Researcher: The target is the competence pilus inhibition repressor from Pseudomonadota: MDIGRAVRFLRKRQGWTQQQLADFSHTSKSNISNLENGNQGYSPAILEYLAKAFNCSVSQIFLLAENMDNEGNLLKDWQHMPIDVLFIQLPQEVQCQLKHLIFTLIDTKK

The starting binder is a nanobody, numbered sequentially along its chain: QLQLVESGGGLVQPGGSLRLSCEASGFIVSYYDMYWYRQAPGKQRELVAFINPGGTISYADSVKGRFTISRDNAKNTVYLQMNSLRPEDTAIYYCVTKKEEGGIYQNYWGKGTPVTVSS

Modelled complex:
């Protein structure tokens, strides 16, 4: 699967250049550029480094990619998106706030 | 209002140590990507260290093994422990974060804390 469009989206969500993502994921700028453009494959190690840099899971990167077209546009409206696709598009601080709220709601039901 | 205040800079001899602090107000540091940058006289700003909410850390090659970034969430503070300091570490050190507002990323910089390494 080509994950380039998801990686580009997540990088831009963080406000990062390709060089910054490369530094944060322990790879080169050219590897990031080739990955984002669909010009090369990826190893399990680079996937884990990317997920850690983005503060997300490898599964979320794939799920985001599955729900995007080649232009990086979402394929469905929000009501038909998996919750993880909606969630991963949010700024990092909003994700943290929502996790805290969701946990509080789950804990209160106990 | 989002604010970042660095402290702990000063004059130190080569081989010495300093701990920089970045105290934040108006936001929770553990929810944001936090950066240390530095700018030496006549040079461009350069990234020194990065920590994200999940605890992933990265360093510039020039400081790996000598500098350590950390976070104290109870004090809403980010630290940069600088060991084995060299004259080339002389710079103004800045604490930085990025926040998206209205679809545009805004960079928030502290005022900086100067570090001078000389004999």

Modeller: All structures and outcomes here are computed predictions, with no laboratory measurement behind them.

Researcher: If we introduce Y105N in the binder's CDR3, should we expect an improvement?

Modeller: No, expect a large decline from the starting design, our reference. Y105 hydrogen-bonds to the backbone of target R13 and lies against R13, Q14 and G15. The mutant has no reliable predicted pose, so its contacts are unknown. Asparagine is much smaller, and this design may depend on the surface that the ring covers.

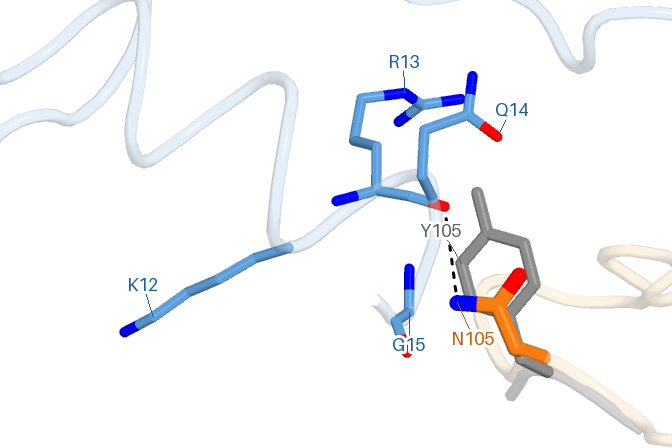
Binder Y105N beside target K12, R13, Q14 and G15, with the old side chain gray, the new one orange and target residues blue. The close-ups each come from a single predicted structure, whose polar contacts are dashed; some don't hold up in repeat predictions, and the text doesn't count them.

Researcher: Is the F50Y mutant, in CDR2, worse at binding than the reference?

Modeller: Yes, it is predicted to be far worse. Binder F50 rests against target W16 and F24 in an aromatic cluster, whereas the mutant cannot be placed with confidence. Tyrosine adds a hydroxyl, which may be costly to bury among those rings without a hydrogen-bond partner.

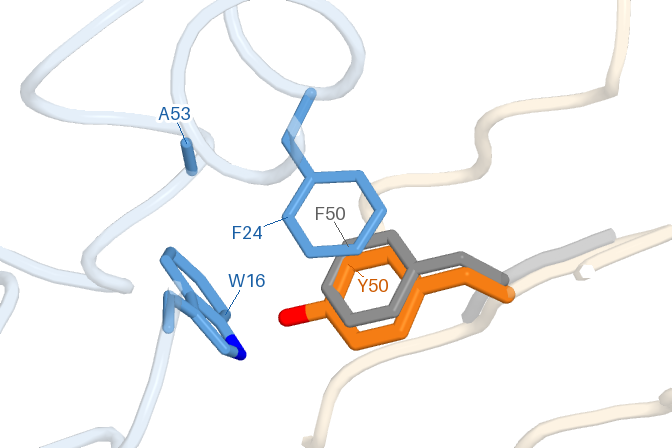
Binder F50Y with target W16, F24 and A53.

Researcher: How does Y31F in CDR1 fare against the reference?

Modeller: It fares far worse in the prediction. Binder Y31 lies along target helix residues E93, C96 and Q97, and its backbone hydrogen-bonds to that of E93. No dependable pose emerges for the mutant. Phenylalanine keeps both the ring and the backbone, so these contacts don't explain the drop.

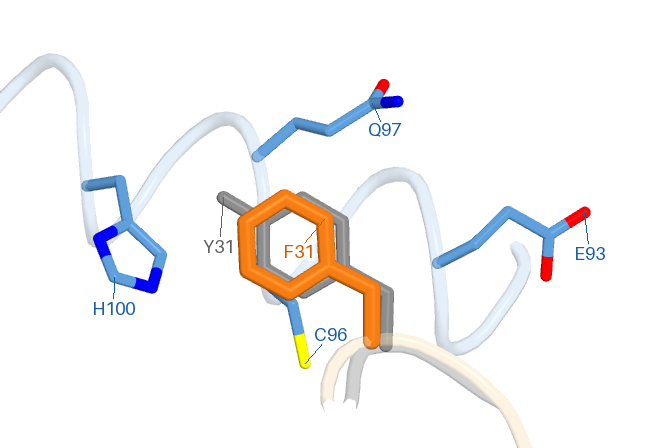
Binder Y31F with target E93, C96, Q97 and H100.

Researcher: Is binding lost with K98T in CDR3?

Modeller: Yes, predicted binding declines sharply. Binder K98 hydrogen-bonds to the backbone of G15 in a target loop, and with threonine the complex becomes uncertain. Threonine can donate a hydrogen bond too, but is probably too short to span the same distance.

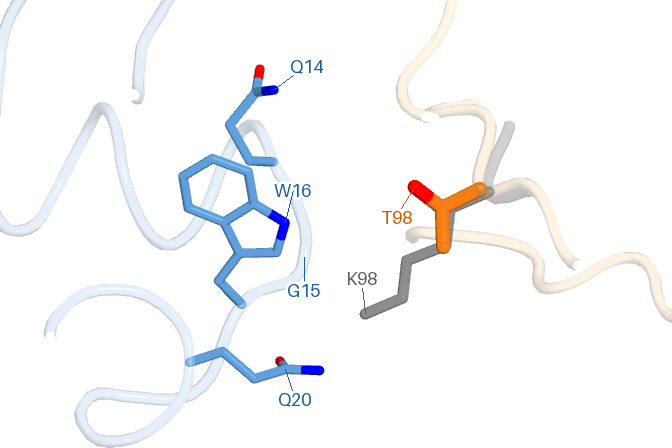
Binder K98T laid onto the reference pose, with target Q14, G15, W16 and Q20.

Researcher: Does D33L in CDR1 bring about stronger binding than the reference?

Modeller: No, modelled binding weakens greatly. Binder D33 hydrogen-bonds to target Q14, while the mutant finds no convincing placement. Leucine's side chain cannot form hydrogen bonds, so it likely leaves the glutamine's amide without a partner.

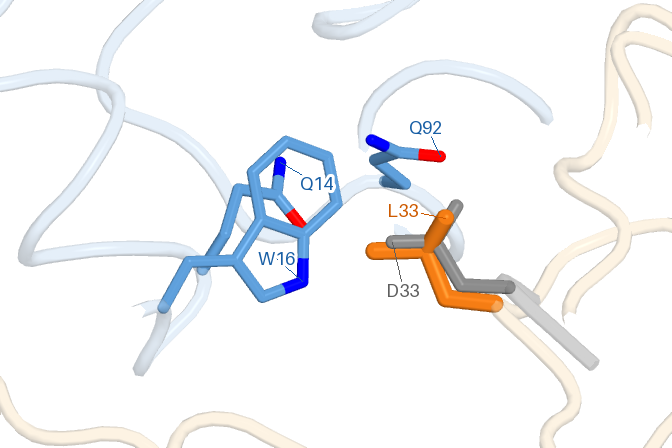
Binder D33L with target Q14, W16 and Q92.

Researcher: What is the expected outcome of K98Y relative to the reference?

Modeller: Likely severely impaired. There is no trustworthy pose to show anything replacing lysine's bond to target G15. Tyrosine reaches further than threonine, but its rigid, uncharged ring may be unable to present a donor where the flexible lysine does.

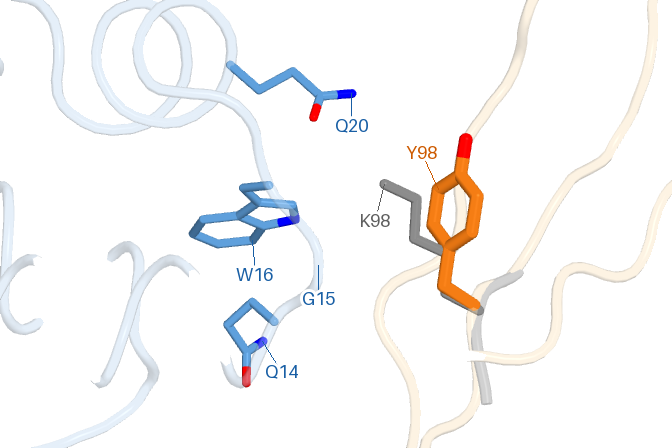
Binder K98Y superimposed on the reference pose, with target Q14, G15, W16 and Q20.

Researcher: If we introduce K98E, should the binder improve?

Modeller: No, expect a steep decline, again with an unresolved binding mode. Glutamate is flexible, but it reverses the charge and cannot donate a hydrogen bond. That plausibly makes it a poor partner for the backbone carbonyl of target G15.

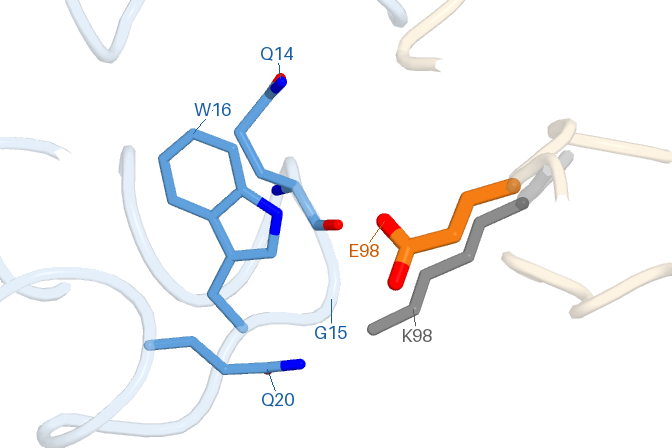
Binder K98E laid onto the reference pose, with target Q14, G15, W16 and Q20.

Researcher: Is the T56D mutant, in CDR2, a worse binder than the reference?

Modeller: Yes, far worse by prediction. Binder T56 leans on target K52 and hydrogen-bonds to its backbone; the mutant's position is uncertain. An aspartate near a lysine might suggest a salt bridge, but it removes threonine's hydroxyl donor and methyl group, which may be what this site needs.

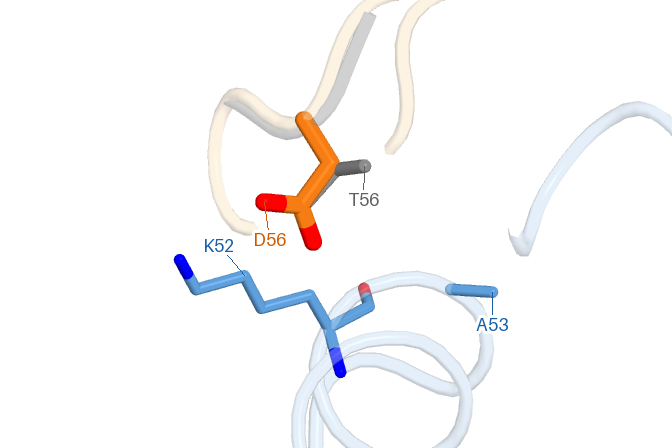
Binder T56D overlaid on the reference pose, with target K52 and A53.

Researcher: How does S58W in CDR2 fare compared with the reference?

Modeller: It fares better in the prediction and becomes the new reference. Binder S58 hydrogen-bonds to the backbone of target D23 and touches F24. Tryptophan keeps both interactions and also lies against D23, so the gain may come from offering a broad ring while retaining a donor. Elsewhere, binder D33 gains a hydrogen bond to target Q92, and the backbone of binder G54 loses one to target N55.

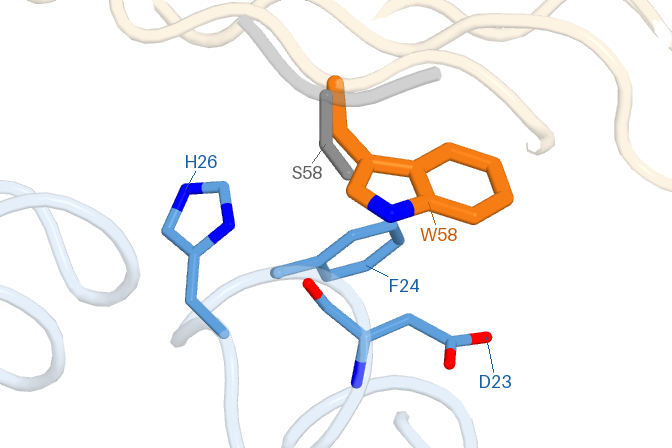
Binder S58W with target D23, F24 and H26.

Researcher: Is binding lost with the neighbouring substitution I57L?

Modeller: No, predicted binding is preserved at about the same level. Neither isoleucine nor leucine makes lasting contact with the target here, which probably explains why the swap matters little. The reference keeps I57.

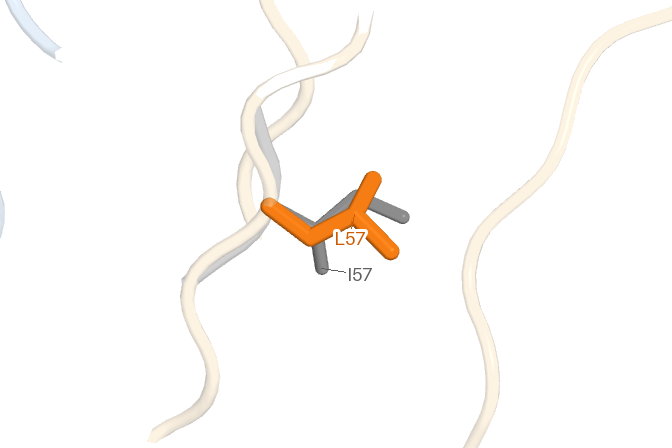
Binder I57L, with no target residue near enough to be drawn.

Researcher: With W58 in place, does Y31F bring about stronger binding?

Modeller: No, computed binding roughly matches the reference, so Y31 stays. Either ring rests on target E93, C96 and Q97, although the mutant loses the bond between binder D33 and target Q92. The same substitution is very damaging in the starting design, which suggests that W58 makes the interface more tolerant.

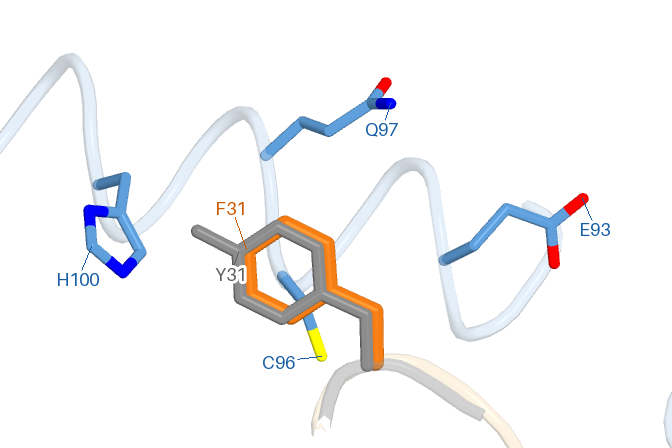
Binder Y31F beside target E93, C96, Q97 and H100.

Researcher: Give the expected outcome of K98Q relative to the reference.

Modeller: Likely heavily impaired, even with W58 present. Lysine's bond to the target G15 backbone gives way to a complex too uncertain to interpret. Glutamine is a flexible donor, but shorter and neutral. Together with threonine, tyrosine and glutamate, it points to a need for lysine's reach, its positive charge, or both.

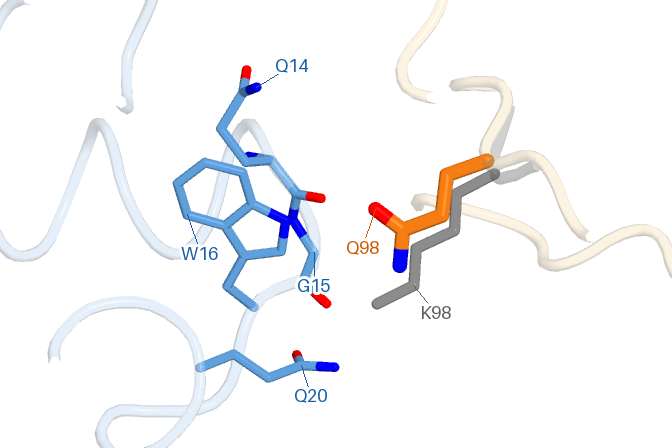
Binder K98Q laid onto the reference pose, with target Q14, G15, W16 and Q20.

Researcher: If we introduce Y105N into the W58 reference, should we expect improvement?

Modeller: Yes, improvement is expected, and the reference now carries S58W and Y105N. Tyrosine bonds to the backbone of target R13 and covers R13, Q14 and G15. Asparagine keeps only the packing against G15, but hydrogen-bonds to the backbones of both K12 and R13. Its small amide may suit the backbone groups exposed at this helix end. The outcome is reversed from the starting design, perhaps because W58 holds the binder well enough for it to trade packing for polar contact.

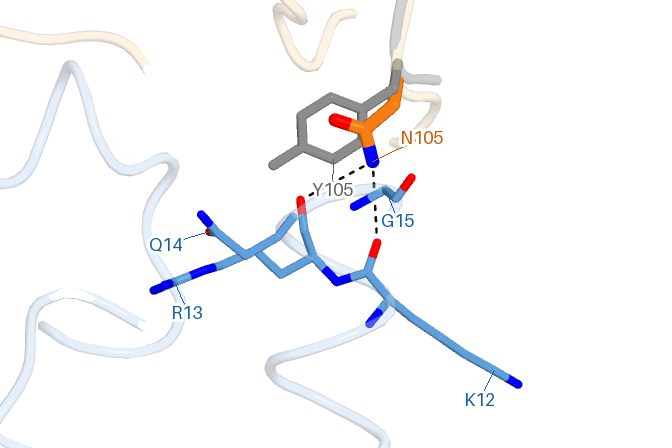
Binder Y105N with target K12, R13, Q14 and G15.

Researcher: Is the I104V mutant, in CDR3, worse at binding than this reference?

Modeller: No, they are predicted to be comparable, and I104 stays. Neither side chain consistently meets the target, so trimming a methyl group presumably takes nothing from the interface.

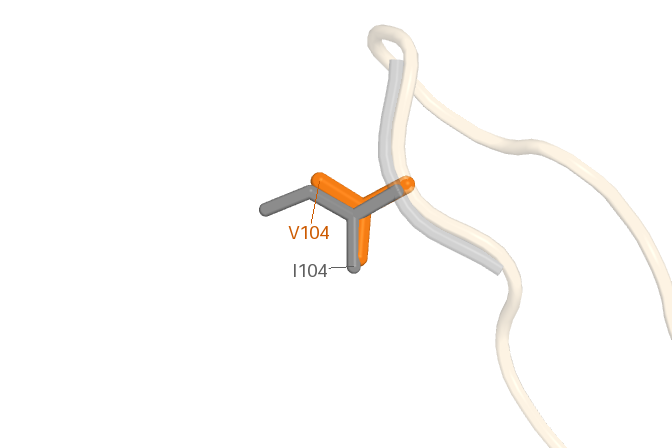
Binder I104V, with no target residue close enough to show.

Researcher: Briefly, how does F50Y fare in the current reference?

Modeller: It is predicted to fare worse, so F50 is kept. Tyrosine sits against target W16 and F24 just as phenylalanine does, so the contacts alone don't explain the decline. Its hydroxyl gains no bond to the target, however, and a penalty for burying it would fit the loss in both backgrounds.

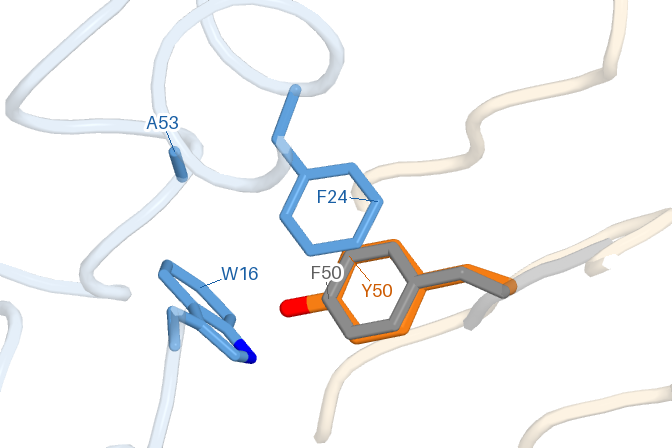
Binder F50Y beside target W16, F24 and A53.

Researcher: Is binding lost with D33N?

Modeller: No, predicted binding improves, and this mutant becomes the reference. Aspartate and asparagine both hydrogen-bond to target Q14 and Q92, so no new partner accounts for the gain. A neutral amide may be cheaper to bury, and it can both donate and accept. Given the decline with leucine, the site seems to want polarity without needing charge.

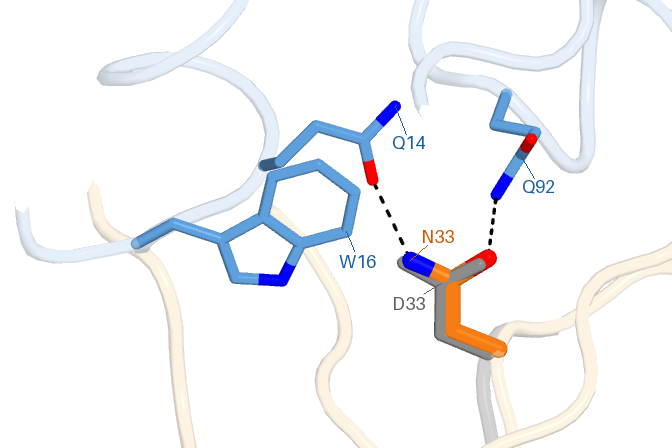
Binder D33N with target Q14, W16 and Q92.

Researcher: Which design is best overall?

Modeller: The one carrying D33N, S58W and Y105N, which has a confidently modelled interface and is predicted to be far better than the start: QLQLVESGGGLVQPGGSLRLSCEASGFIVSYYNMYWYRQAPGKQRELVAFINPGGTIWYADSVKGRFTISRDNAKNTVYLQMNSLRPEDTAIYYCVTKKEEGGINQNYWGKGTPVTVSS

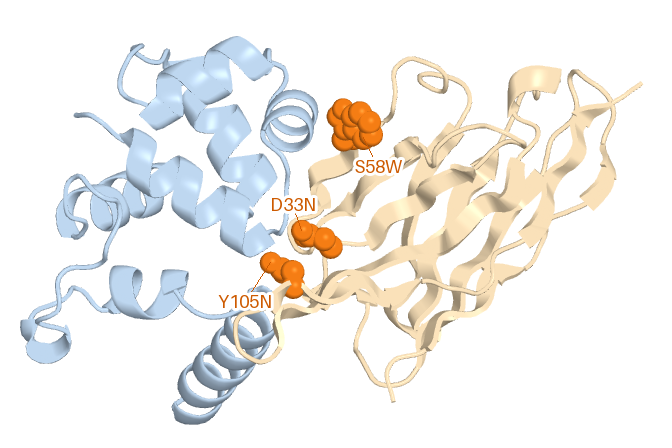
The whole final complex, with the target pale blue, the binder pale orange and the side chains of N33, W58 and N105 as orange spheres.

Researcher: What does this target want from a binder?

Modeller: The predictions favor an aromatic patch supported by hydrogen bonds, many of them to the target's backbone. Around target W16, D23 and F24, they prefer phenylalanine at binder position 50 and tryptophan at 58. For backbone bonds, they favor lysine at 98 for target G15, threonine at 56 for target K52 and, once W58 is present, asparagine at 105 for target K12 and R13. A neutral amide at 33 suits target Q14 and Q92, while an aromatic ring at 31 covers the target helix at E93, C96 and Q97.

Binder Y32, Y35, L47, N52, P53 and E100 also make contact, with E100 forming a salt bridge to target R13, but no substitution tests them.

The predictions argue against replacing K98, adding a hydroxyl at 50, or placing leucine at 33 or aspartate at 56, and conservative swaps at 57 and 104 offer little. They also favor judging each substitution in its current background, since the outcomes at 31 and 105 change once W58 is in place.